Designing a minibinder against a bacterial flavin reductase like domain-containing protein

Target sequence: MTFLLTSITKDGKPNVMTCAWATPVSDDPPIVIVCVSKEHYTTSLIKQTKEFVINIPARKLLKALWICGRVSGIDTDKFKKAKLETVSAKRVKVPIIRDCIGHIECKVWKTVDAGECYAIFGKVLSAYADDKYFKKGLWTQEAEIPLHLGGNRMVYFR

Starting binder sequence: DEDDEVLKDIVFNHMKNMASSPEAQELLKKHGLDYDLDKLSPDSDDDVAILIEMLKVIQYYFQ

All structures and binding effects described here are computed, and none are measured.

Round 1. Asp4Pro and Ala49Pro are evaluated for their effect on binding, and the prediction is strongly unfavorable. In the starting binder, Asp4 in helix 1 hydrogen-bonds to target Trp109, and Ala49 in helix 3 rests against target Ala114. The variant cannot be placed reliably on the target. Proline lacks a backbone NH and can distort a helix, a plausible cause.

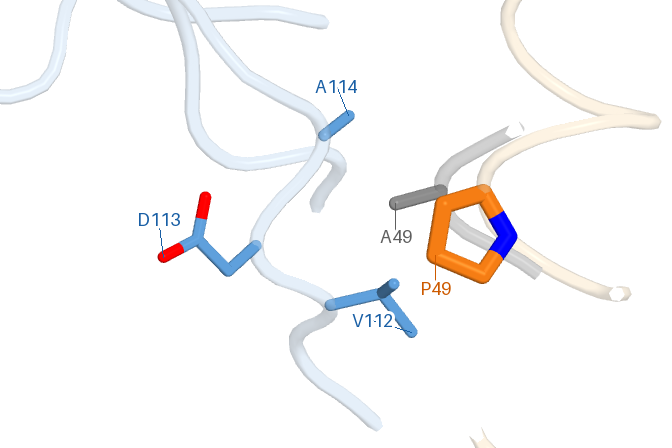
Ala49Pro is shown near target Val112, Asp113 and Ala114, with the old side chain gray, the new one orange and target residues blue. Throughout, dashed lines are the polar contacts of just the one model drawn; the text counts only contacts that most of the models share.

Round 2. The variant with Leu7Ala, Lys8Arg, Val48Ile and Lys56Val is predicted to engage the target less strongly than the best design so far, still the starting binder. Arg8 and Ile48 keep their predecessors' partners, target Trp109 and Val112. Ala7, however, no longer reaches target Pro29 and Ile31, and Val56 gives up target Cys35. Shortening these two side chains may leave gaps.

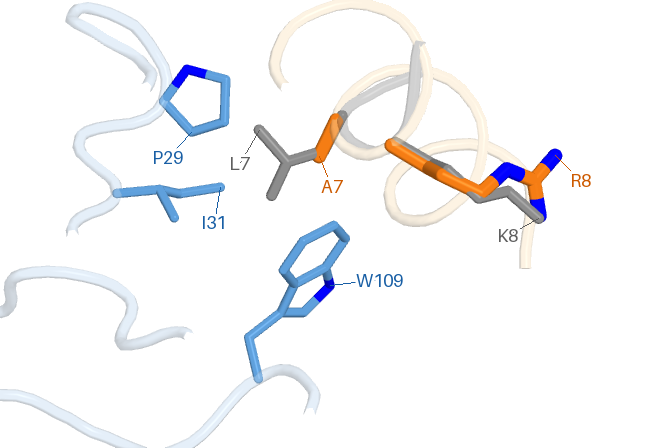
Leu7Ala and Lys8Arg are shown with target Pro29, Ile31 and Trp109, the old binder laid onto the new pose.

Round 3. If Val11Ile and Lys56Ile are introduced, binding is expected to weaken. Ile11 occupies the same hydrophobic patch as valine, formed by target Val25, Ile31, Trp109 and Phe121. Ile56 keeps target Trp21 but loses Cys35, and binder Ile52 trades target Trp21 for Val112. As in round 2, a shorter, β-branched residue may suit position 56 poorly.

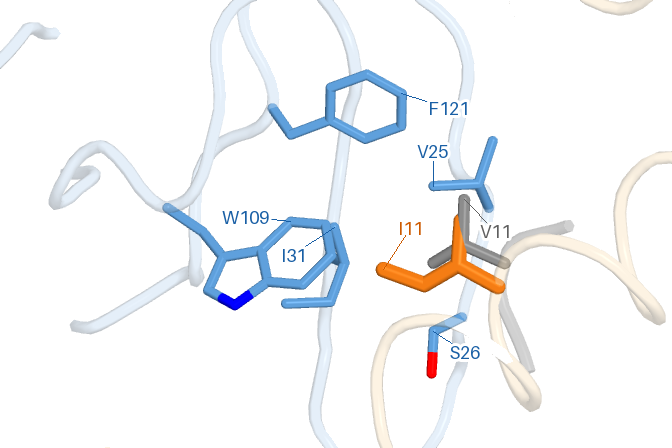
Val11Ile is shown with target Val25, Ile31, Trp109 and Phe121.

Round 4. Leu7Met with Leu55Val appears, as modelled, to impair binding. Met7 retains leucine's partners and adds target Lys123. In helix 3, Leu55 lies against target Trp21, whereas Val55 only grazes it, and binder Gln59 also stops packing there. Poorer coverage of this large aromatic ring is the likelier cost.

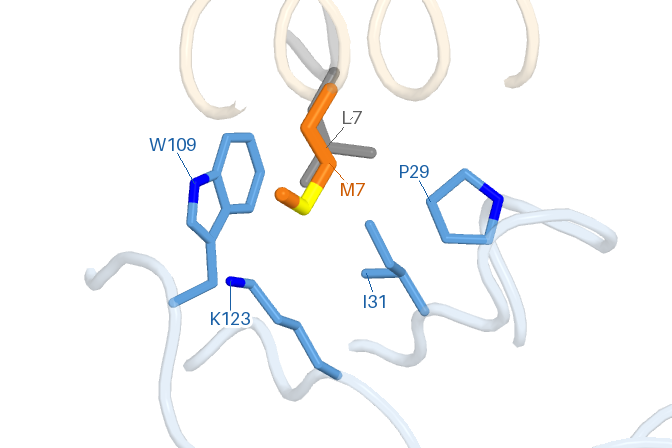
Leu7Met is shown with target Pro29, Ile31, Trp109 and Lys123.

Round 5. For Leu55Arg with Gln59Phe, the computed verdict is strongly unfavorable. Both original residues pack against target Trp21, and Gln59 also hydrogen-bonds to it and to the backbone of target Ala22. No dependable complex emerges for the variant. Arginine brings charge to a greasy contact and phenylalanine lacks glutamine's polar groups, so either could be responsible.

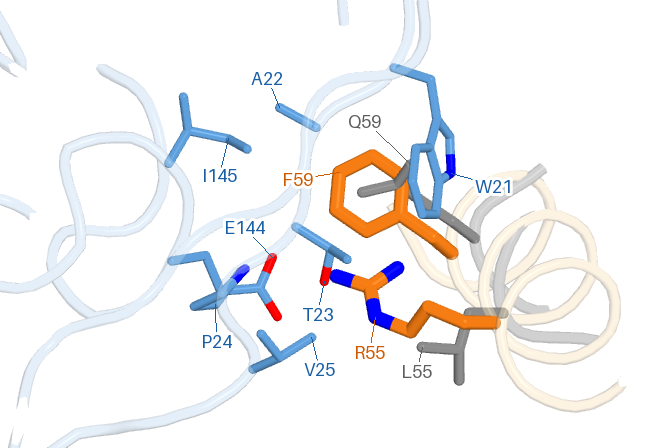
Gln59Phe and Leu55Arg are shown near target Trp21, Ala22 and Thr23, the variant laid onto the earlier design's pose.

Round 6. The Asp4Glu and Gln59Leu variant is predicted to bind less strongly than the best design so far. Glu4 preserves the hydrogen bond to target Trp109. Leu59 packs against target Trp21 and Thr23 but cannot make glutamine's hydrogen bonds, and binder Ala49 and Ile52 lose target Ala114 and Trp21, respectively. Position 59 seems to need polarity as well as bulk.

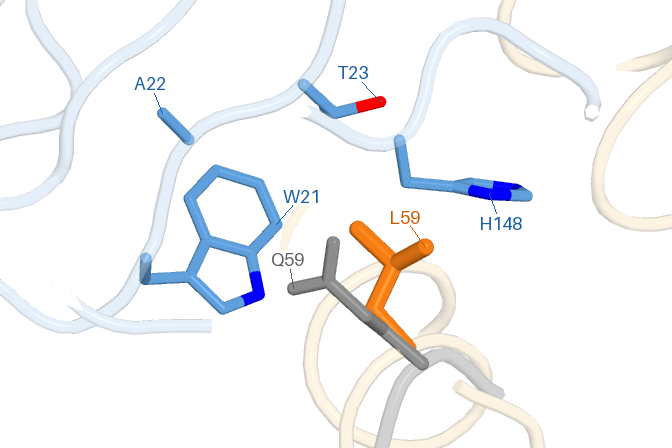
Gln59Leu is shown with target Trp21, Ala22 and Thr23.

Round 7. With Asp4Glu and Val11Gly, binding is expected to weaken sharply. The variant's position on the target is uncertain. Since Glu4 is compatible with a bound structure in round 6, suspicion falls on Gly11. Glycine removes the side chain covering the target's hydrophobic patch around Ile31 and Phe121, and it tends to destabilize helices.

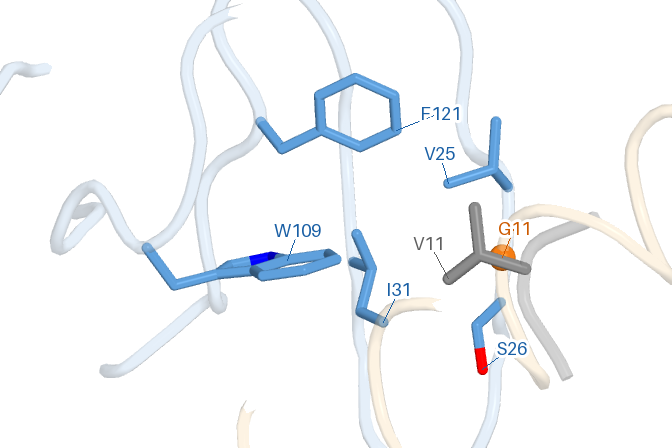
Val11Gly is shown with target Val25, Ile31, Trp109 and Phe121.

Round 8. Asp4Phe with His14Leu appears to impair predicted binding severely. Asp4 normally hydrogen-bonds to target Trp109, while His14, further along helix 1, lies against target Val25 and Ser26. Both polar residues become hydrophobic, but without a trustworthy bound structure, contacts cannot explain the loss.

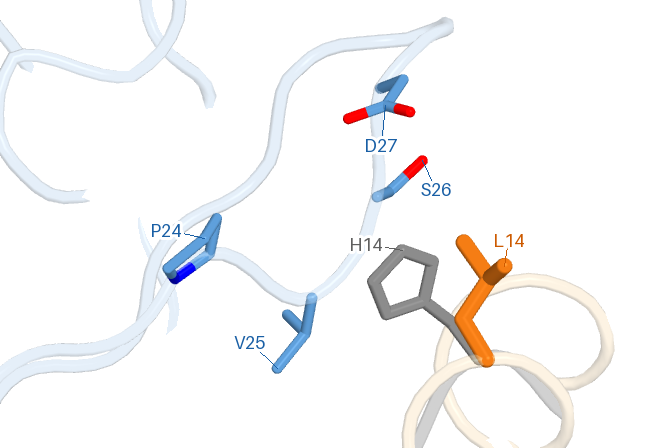
His14Leu is shown near target Val25 and Ser26, the variant laid onto the earlier design's pose.

Round 9. Leu7Glu and Met18Asn are evaluated together, and the prediction is unfavorable. Glu7 gains a hydrogen bond to target Trp109 and a salt bridge to target Lys123, but loses leucine's contact with target Ile31. Asn18 gives up methionine's faint touch on target Thr23 and Pro24, and binder Leu55 leaves target Trp21. The new polar bonds apparently do not repay the lost packing.

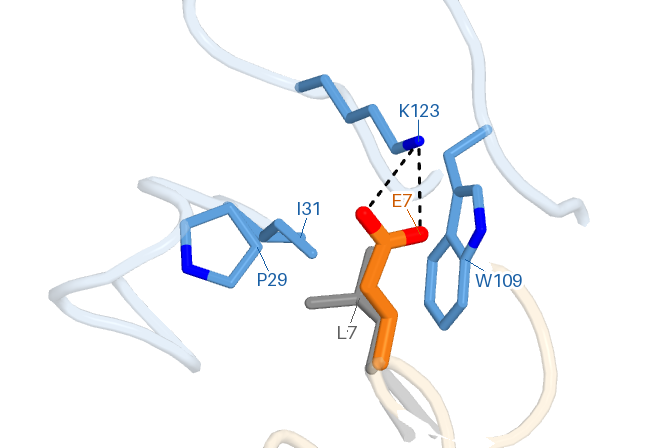
Leu7Glu is shown with target Pro29, Ile31, Trp109 and Lys123.

Round 10. The His14Asn and Glu53Arg variant is predicted to engage the target more strongly than the best design so far. Where histidine packs against target Val25 and Ser26, Asn14 hydrogen-bonds to the Val25 backbone, and binder Met15 gains target Ile33. A small amide suits exposed backbone on a strand. Neither residue at position 53 touches the target steadily, though the charge reversal could still matter. Both mutations are carried forward.

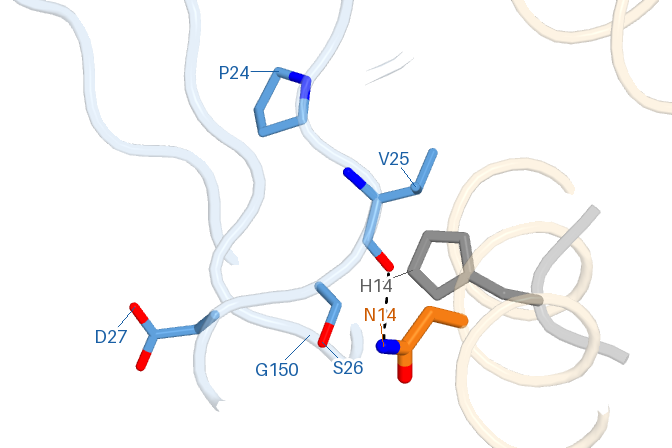
His14Asn is shown with target Pro24, Val25, Ser26 and Asp27.

Round 11. If Ala19Val and Lys56Met are added, binding is expected to improve. Position 19 makes no lasting contact either way. Lys56 by now touches only target Trp21, while Met56 also reaches Cys35. Methionine offers length and flexibility without charge, which plausibly suits these nonpolar partners. Binder Gln59 swaps its hydrogen bond with target Ala22 for one with Thr23, and binder Met15 loses target Ile33. Both mutations are kept.

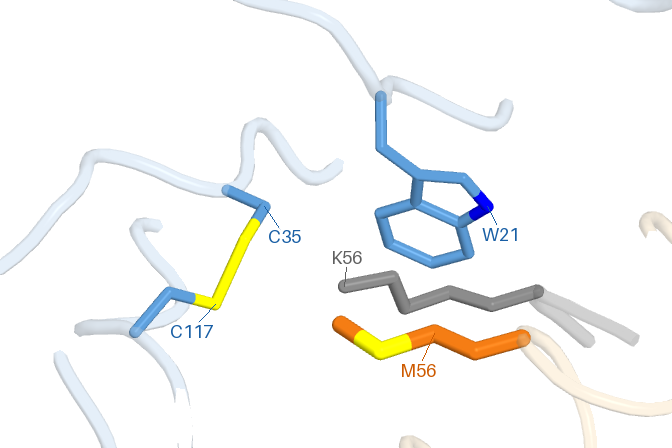
Lys56Met is shown with target Trp21, Cys35 and Cys117.

Round 12. Val11Ile with Tyr60Lys appears to leave predicted binding about the same. Ile11 again matches valine's contacts, and position 60 stays clear of the target. The patch seems to accept either branched residue, which points toward Lys56Ile as the problem in round 3. Neither mutation is adopted in this round.

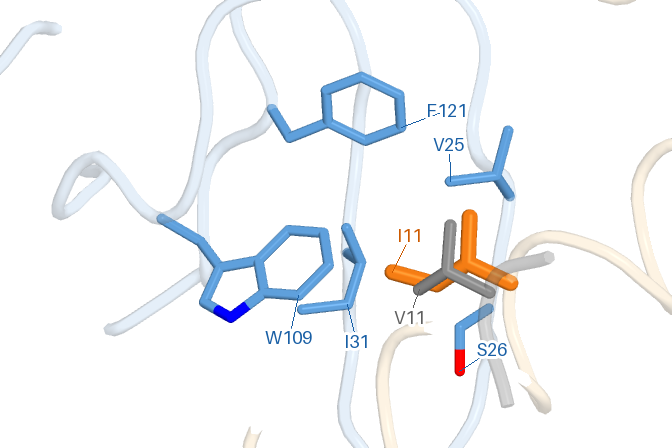
Val11Ile is shown with target Val25, Ile31, Trp109 and Phe121.

Round 13. For Lys8Tyr, Asp45Asn, Val48Leu and Met56Tyr, the computed verdict is strongly unfavorable. Tyr8 and Leu48 both gain contact with target Lys110, but neutral Asn45 cannot keep aspartate's salt bridge to it. Leu48 also loses target Phe121, and Tyr56 loses target Cys35. Any of these losses may contribute.

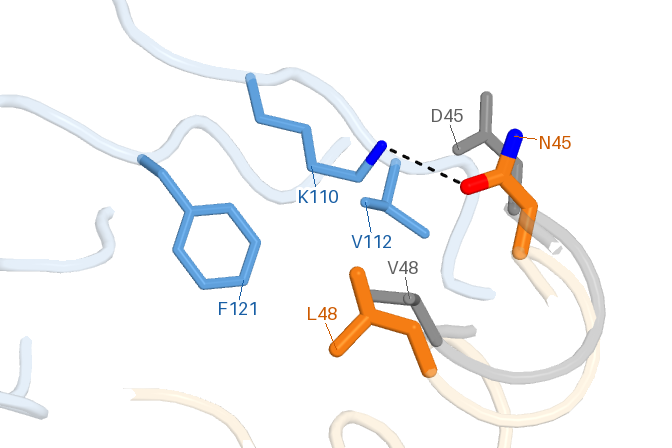
Val48Leu and Asp45Asn are shown with target Lys110, Val112 and Phe121.

Round 14. The variant with Asp4Asn, Met18Ile, Ala49Gly and Leu55Ile is predicted to bind far less strongly than the best design so far. Asn4 still hydrogen-bonds to target Trp109, Ile55 still meets target Trp21, and positions 18 and 49 remain marginal. The contacts do not explain so large a drop, though glycine may loosen helix 3.

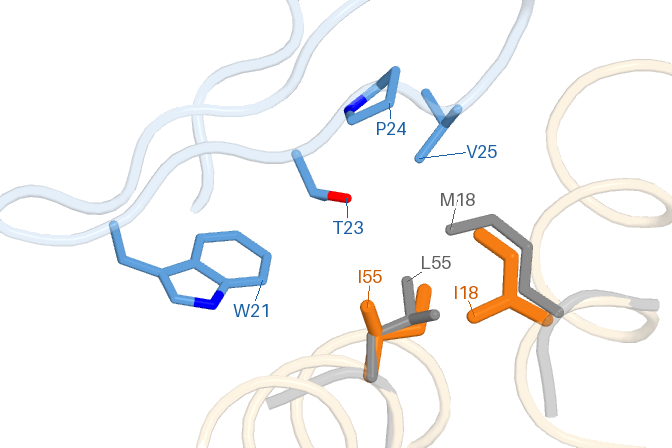
Leu55Ile and Met18Ile are shown with target Trp21, Thr23, Pro24 and Val25.

Round 15. With Ile52Val, Gln59His, Tyr60Lys and Phe62Met, binding is expected to improve. Val52 keeps target Trp21, Ala119 and Phe121 and exchanges Val112 for Ala114. Binder Asp45 and Ala49 now pack on target Val112, and binder Val48 on target Lys110, so the smaller valine may let helix 3 settle closer. His59 preserves the hydrogen bond to target Trp21 and packs against Thr23 instead of bonding to it. Positions 60 and 62 make no steady contact. All four mutations are carried forward, with no way to divide the credit.

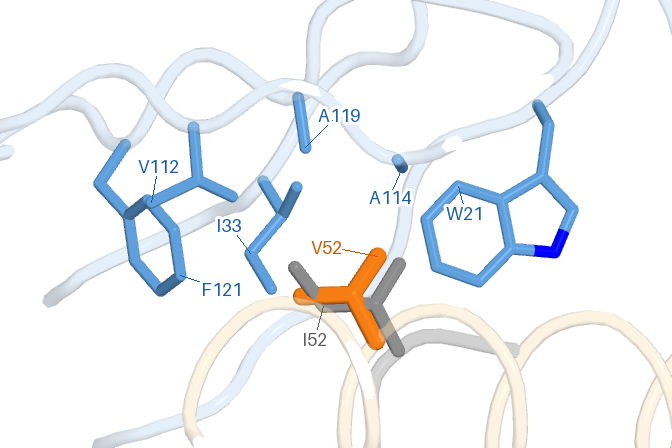
Ile52Val is shown with target Trp21, Val112, Ala114, Ala119 and Phe121.

Round 16. Ile10Pro with Arg53Lys appears to impair predicted binding. Lys53 keeps the contact that arginine now makes with target Ala114. Pro10 loses isoleucine's light touch on target Ser26 and Pro29 and may bend helix 1. Binder Asp4 and Met18 gain contacts, but binder His59 loses its hydrogen bond to target Trp21 and its packing on Thr23. Both mutations are dropped.

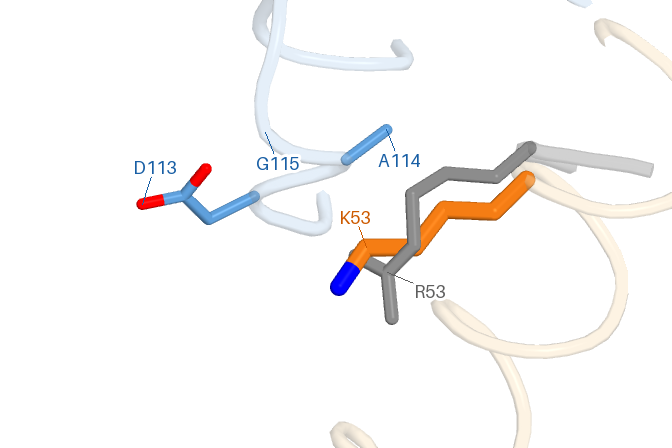
Arg53Lys is shown with target Asp113, Ala114 and Gly115.

The best design overall comes from round 15 and carries His14Asn, Ala19Val, Ile52Val, Glu53Arg, Lys56Met, Gln59His, Tyr60Lys and Phe62Met. It is predicted to bind far better than the starting binder, with a confidently modelled interface.

Final binder sequence: DEDDEVLKDIVFNNMKNMVSSPEAQELLKKHGLDYDLDKLSPDSDDDVAILVRMLMVIHKYMQ

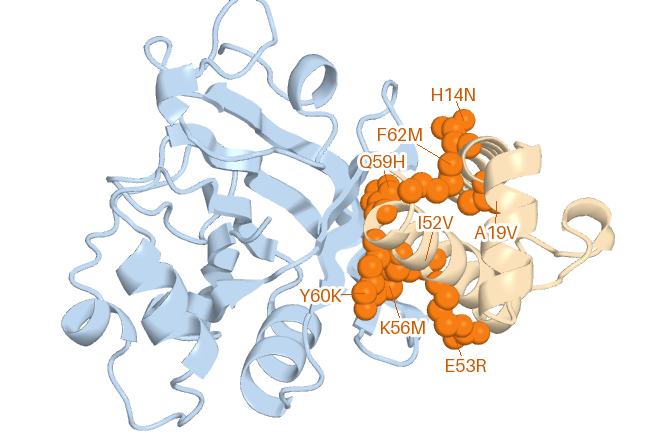
The final complex shows the target in pale blue and the binder in pale orange, with side chains that differ from the start as orange spheres.

What does this target want? The predictions favor two intact helices covering its largely hydrophobic strands, although mutations always come in groups, so individual preferences are inferences. On binder helix 1, they favor nonpolar Leu7, Val11 (or isoleucine) and Met15 over the patch formed by target Val25, Pro29, Ile31, Trp109 and Phe121. Binder Lys8 lies against target Trp109, and the small amide of binder Asn14 bonds to the backbone of target Val25.

On helix 3, they favor acidic Asp45 opposite target Lys110, and compact Val48, Ala49 and Val52 across target Val112, Ala114, Ala119 and Phe121. Around target Trp21, they favor leucine at binder position 55, long and flexible methionine at 56, which finally also meets target Cys117, and a residue such as histidine at 59 that both packs and hydrogen-bonds.

They disfavor designs with proline or glycine in these helices, alanine or glutamate at position 7, a neutralized position 45, β-branched residues at 55 or 56, or a purely hydrophobic side chain at 59.